# Sequence Variants of a Minibinder Against a Chromobacteriaceae Phosphohydrolase

The target is a phosphohydrolase from Chromobacteriaceae.

Target sequence: MRSAFVQTASGRYLDVQDPQPDDIDIADIAHHLAHLCRFGGACRQYYSEAEHAVRMAEILPPRLKLAGLLYGAAKAYAGEAVRPGGRPVRAATQADGGGGGALRPAPVGRRQGRAGDGRRRLLATERRDLMPPDNIEWPILTGVQPLAERIWPMTIAQALASFCAVYEQCRAWSSSAQIRLRQPSVR

Starting binder sequence: MKVNVYKGSRFYAVEFKGLAILFVKRNGEFELLTYYPEYLYDELKEELKKEGFDLYKKDGLVYLKKLNQ

All structures and outcomes described here are computed predictions, and none has been measured.

## 1. A13I+A20E+L22M

The first mutant alters three strand residues of the starting design, which serves as the current lead. Binder Ala13 rests against target Leu160 and Ala161, binder Ala20 against target Ile156 and Ala157, and binder Leu22 against target Ala27 and Leu160. Introducing A13I+A20E+L22M gives a steep decline in predicted binding.

The mutant cannot be placed reliably on the target and is set aside. Extra bulk or a charge may be hard to accommodate on this nonpolar surface, but the three effects cannot be separated.

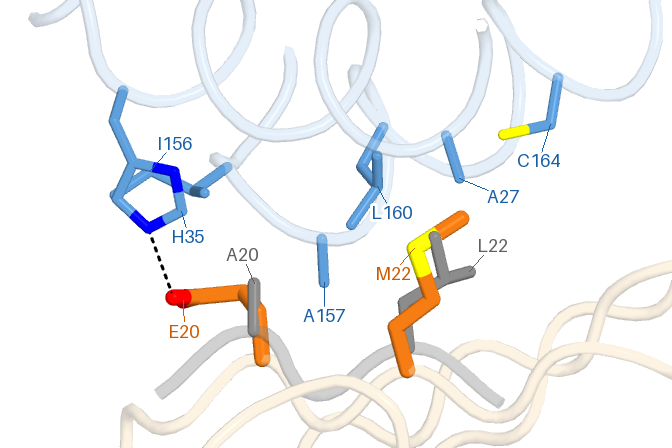
A20E and L22M, with old side chains in gray, new ones in orange, and target residues including Ala27, Ile156, Ala157 and Leu160 in blue. Each close-up shows one of several predicted models, with close polar atoms joined by dashes; some don't hold up in repeat predictions, and the text doesn't count them.

## 2. F11Y+A13L

Binder Phe11 lies across Ala161, Cys164, Ala165 and Glu168 of a target helix, while binder Ala13 meets Leu160 and Ala161 of the same helix. Applied to the current lead, F11Y+A13L strongly disfavors modelled binding.

No dependable bound structure emerges, and neither edit is kept. The tyrosine hydroxyl, the longer leucine or both may hold the strand away from the helix.

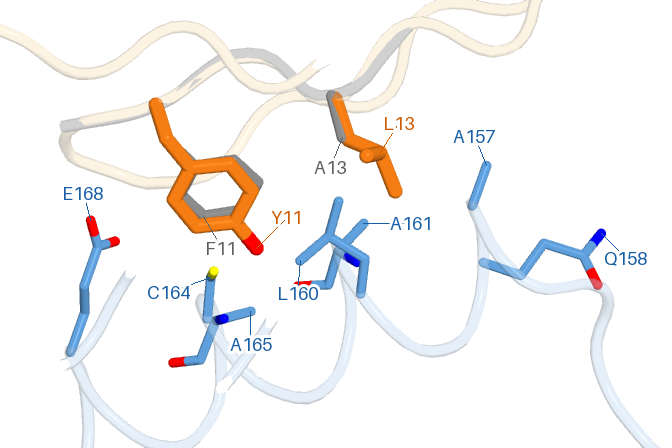
F11Y and A13L, overlaid on the earlier design's pose, near target Leu160, Ala161, Cys164, Ala165 and Glu168.

## 3. L22W

Binder Leu22, on the third strand, touches target Ala27 and Leu160. With L22W, predicted binding weakens sharply.

The binding mode becomes uncertain, and leucine stays. Because tryptophan is also hydrophobic, the likely difficulty is fitting its broad, rigid ring where these two helical residues meet the binder.

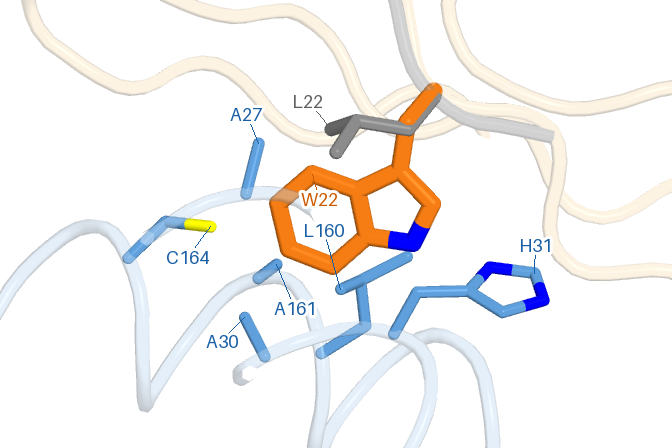
L22W, overlaid on the earlier design's pose, near target Ala27, His31, Leu160 and Cys164.

## 4. Y6I+F11W

Binder Tyr6 covers target Ala157, Gln158 and Ala161, and binder Phe11 continues along that helix to Glu168. Computed binding by the Y6I+F11W mutant trails that of the current lead by a wide margin.

Its contacts cannot be assigned with confidence, and it is dropped. Isoleucine may cover less of the helix than tyrosine, or tryptophan may be too large for the phenylalanine site.

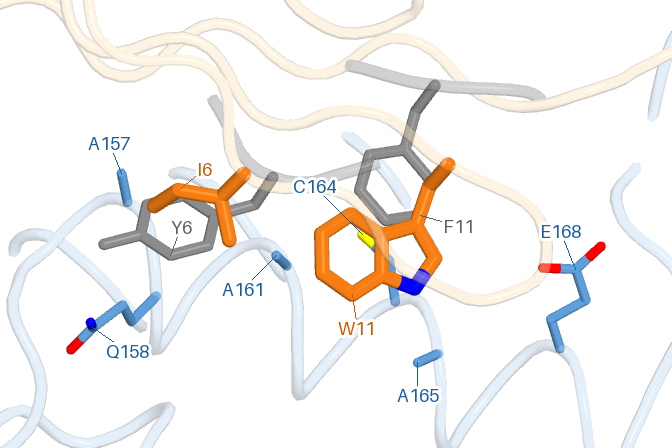
Y6I and F11W beside target Ala157, Gln158, Ala161, Cys164, Ala165 and Glu168.

## 5. L33V

Binder Leu33 sits in a loop against target Ser10 and Ala27. The calculations indicate that L33V strongly favors complex formation.

Val33 only grazes target Ala9, Ser10 and Ala27, while binder Leu22 gains a contact with target Cys164. Valine's own contacts do not explain so large a gain. Leucine's particular shape may suit this site poorly, so that replacing it lets the binder settle. This mutant becomes the current lead.

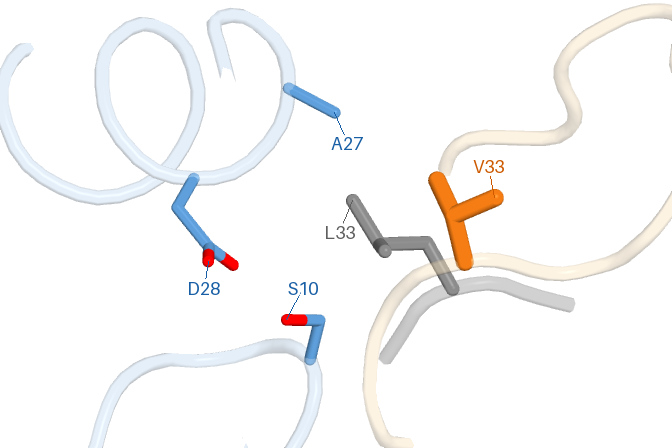
L33V beside target Ser10, Ala27 and Asp28.

## 6. L22V+R26V

Binder Leu22 now touches target Ala27, Leu160 and Cys164. Binder Arg26 forms a salt bridge with target Asp25 but also lies near the like charge of target Arg12. Introducing L22V+R26V brings a large drop in predicted binding.

No convincing complex is obtained, and the current lead stands. Valine may be too short at position 22, and at position 26 it cannot form a salt bridge. Either loss could be responsible.

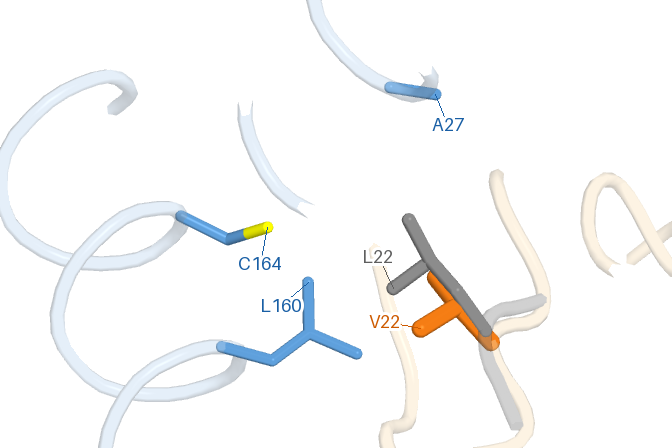
L22V, overlaid on the earlier design's pose, near target Ala27, Leu160 and Cys164.

## 7. R10S+A13E+A20Q

Binder Arg10 makes a backbone hydrogen bond to target Glu168 and touches target Trp173. Binder Ala13 meets target Ala161, and binder Ala20 meets target Ile156 and Ala157. Applied to the current lead, R10S+A13E+A20Q heavily disfavors computed binding.

The mutant has no well-defined position on the target and is discarded. Burying glutamate and glutamine against nonpolar residues is plausibly costly, although losing the arginine may also contribute.

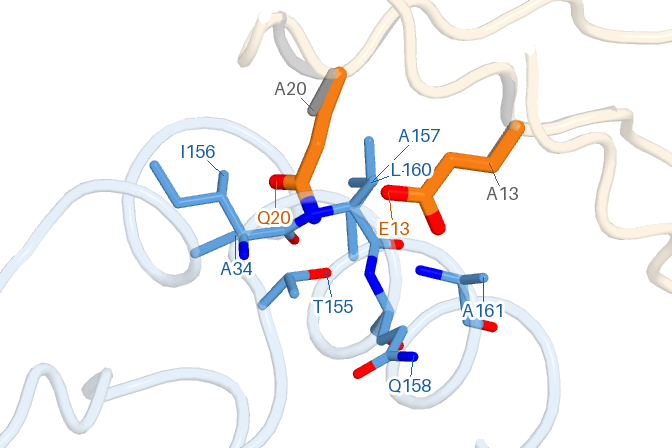
A13E and A20Q, overlaid on the earlier design's pose, near target Ile156, Ala157, Leu160 and Ala161.

## 8. A20G

This edit removes the methyl group that binder Ala20 presents to target Ile156 and Ala157. With A20G, modelled binding weakens greatly.

The bound arrangement is unresolved, and alanine is retained. Its methyl probably supplies useful packing, and the flexibility of glycine may also destabilize the strand.

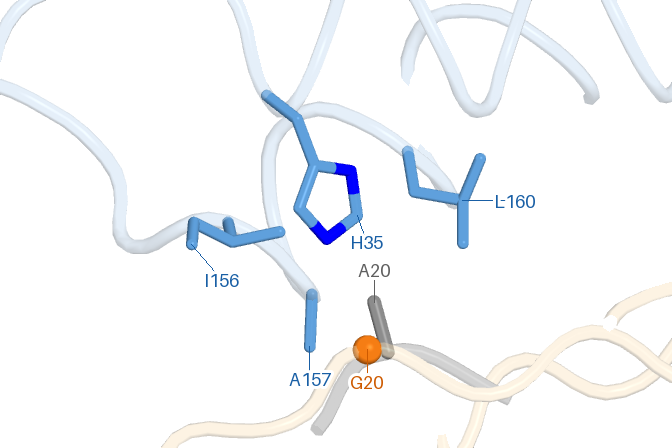
A20G beside target His35, Ile156, Ala157 and Leu160.

## 9. S9E+V33H+L61K

Binder Ser9 hydrogen-bonds to target Glu168 through both backbone and side chain. Binder Val33 brushes target Ala9, Ser10 and Ala27, and binder Leu61, on the sixth strand, has no persistent target contact. Predicted binding by the S9E+V33H+L61K mutant surpasses that of the current lead.

His33 lies against target Ser10 and Ala27 and adds a hydrogen bond to target Asp28. Glu9 keeps only the backbone bond, Lys61 remains outside the interface, and binder Tyr6 loses its contact with target Ala157. Histidine, able both to pack and to bond with a carboxylate, is a plausible source of the gain, though its effect is not isolated. All three edits are carried forward.

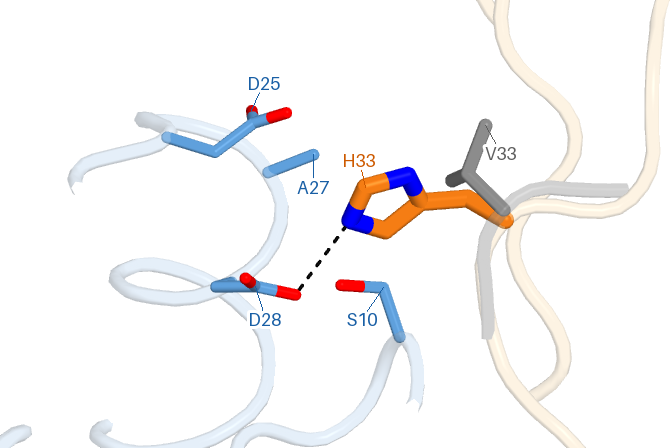
V33H beside target Ser10, Asp25, Ala27 and Asp28.

## 10. F11L+H33S

Binder Phe11 covers target Ala161, Cys164, Ala165 and Glu168, while binder His33 engages target Ser10, Ala27 and Asp28. The calculations indicate that F11L+H33S strongly disfavors complex formation.

No trustworthy interface is available to inspect, and both edits are rejected. Leucine lacks the flat aromatic face of phenylalanine, and serine may not reach target Asp28, so either site could be weakened.

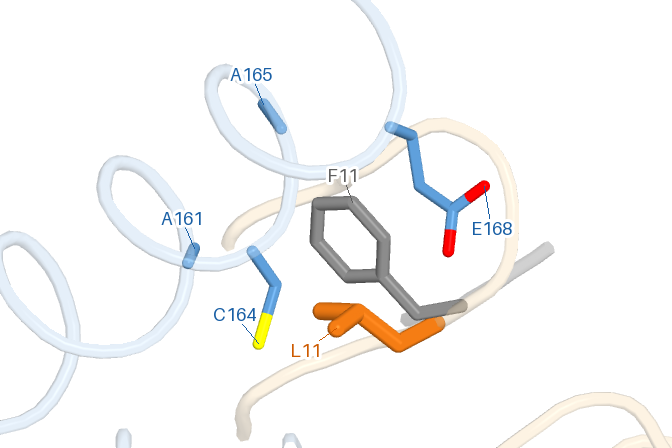
F11L beside target Ala161, Cys164, Ala165 and Glu168.

## 11. M1P+A13V

Binder Met1 makes no lasting contact with the target, and binder Ala13 touches only target Ala161. Introducing M1P+A13V gives an improvement in predicted binding.

Val13 reaches target Ala157, Leu160 and Ala161, although binder Leu22 loses its contact with target Cys164. Pro1 stays out of the interface. Compact and well suited to strands, valine probably fills spare room against the helix, but a contribution from proline cannot be excluded. The double mutant becomes the current lead.

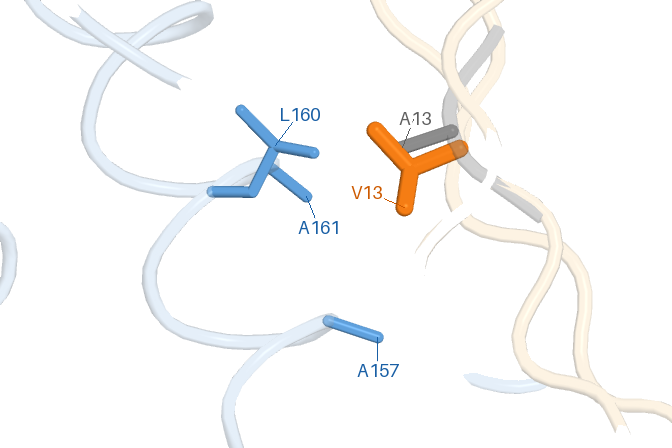
A13V beside target Ala157, Leu160 and Ala161.

## 12. E9A

Binder Glu9, in a loop, hydrogen-bonds through its backbone to target Glu168. Applied to the current lead, E9A is roughly neutral for predicted binding.

Ala9 makes the same bond, which suggests that the main chain matters more here than the side chain. The current lead keeps Glu9.

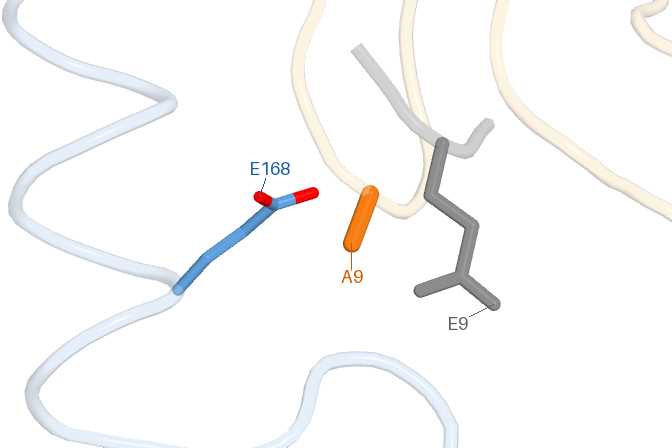
E9A beside target Glu168.

## 13. A20F

An aromatic ring replaces the methyl of binder Ala20, which faces target Ile156 and Ala157. With A20F, computed binding weakens severely.

The mutant finds no reliable docking arrangement and is not kept. Taken with A20G, this suggests a site that rewards a side chain but has little room for one.

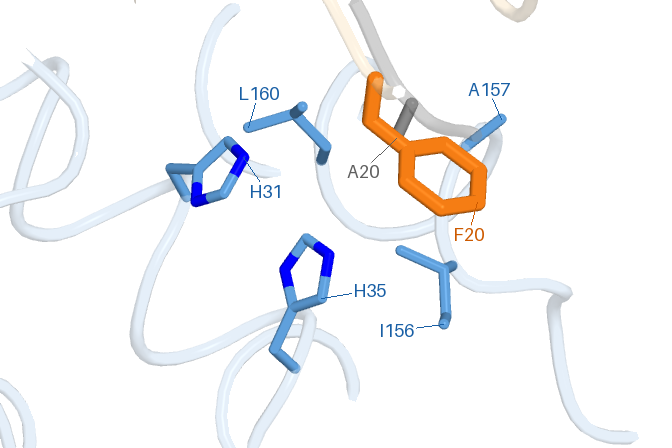
A20F beside target His31, His35, Ile156, Ala157 and Leu160.

## 14. A20M

Flexible, unbranched methionine now replaces binder Ala20 against target Ile156 and Ala157. Modelled binding by the A20M mutant falls far behind that of the current lead.

Met20 keeps both contacts and adds target His35. Binder His33 also reaches target Asp25, and binder Tyr35 forms a backbone-to-backbone hydrogen bond with target Ala9. However, binder Val13 loses target Ala157, and binder Glu15 loses its hydrogen bond to target Thr155. The longer side chain seems to lever the second strand away from the helix, at a cost the new contacts do not repay. Alanine stays.

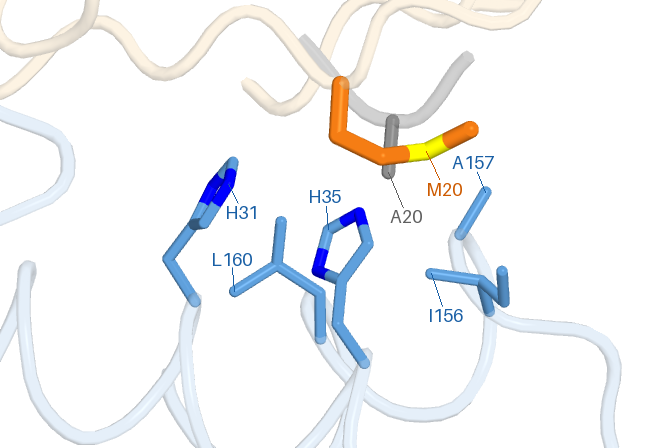
A20M beside target His31, His35, Ile156, Ala157 and Leu160.

## 15. N4V+E15T+T34Y

Binder Asn4, on the first strand, has no stable target contact. Binder Glu15 hydrogen-bonds to target Thr155 and touches target Ala157, and binder Thr34 rests on target Ala9 and His31. The calculations indicate that N4V+E15T+T34Y strongly disfavors complex formation.

Val4 remains outside the interface, and Tyr34 touches the same residues as threonine did. Thr15 retains target Ala157 but lacks the hydrogen bond. That bond also disappears with A20M, making its loss a plausible cause, though the other edits may contribute. None of the three is adopted.

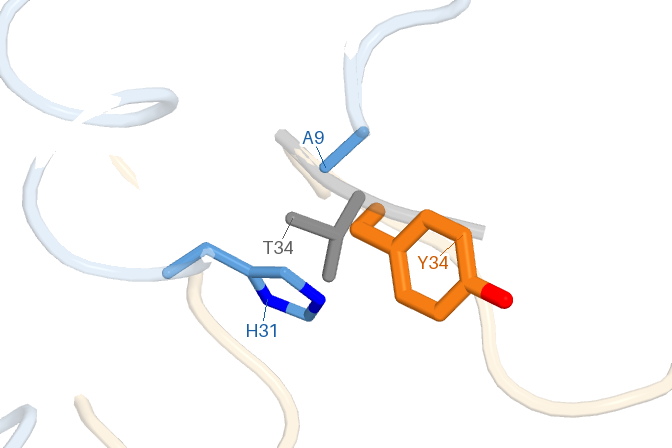
T34Y beside target Ala9 and His31.

## The preferred design and its interface

The best design overall is mutant 11, which differs from the start by M1P+S9E+A13V+L33H+L61K and is predicted to bind far better.

Final binder sequence: PKVNVYKGERFYVVEFKGLAILFVKRNGEFELHTYYPEYLYDELKEELKKEGFDLYKKDGKVYLKKLNQ

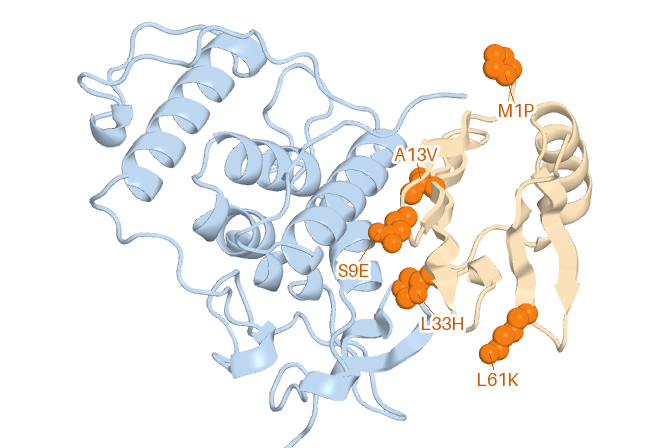
The final complex, with the target in pale blue, the binder in pale orange and side chains that differ from the start as orange spheres.

The predictions favor a binder whose strands fit closely against the target helix spanning Ile156 to Glu168. On the binder, this means aromatic Tyr6 and Phe11, a compact hydrophobic residue such as valine at position 13, alanine at 20 and leucine at 22.

Polar contacts border this core. The binder backbone at positions 9 and 10 bonds to target Glu168, and binder Glu15 reaches target Thr155. Binder His33 combines packing with hydrogen bonds to target Asp28, while neighboring Thr34 and Tyr35 rest on the target loop containing Ala9 and Ser10.

The clearest choices to avoid, according to the predictions, are glycine, phenylalanine or methionine at binder position 20, tryptophan at 22 and leucine at 33. Evidence from combined edits alone also argues against replacing Phe11, shortening Glu15, or placing long or charged residues at 13. Throughout the core, closely matched size is favored over added hydrophobic bulk.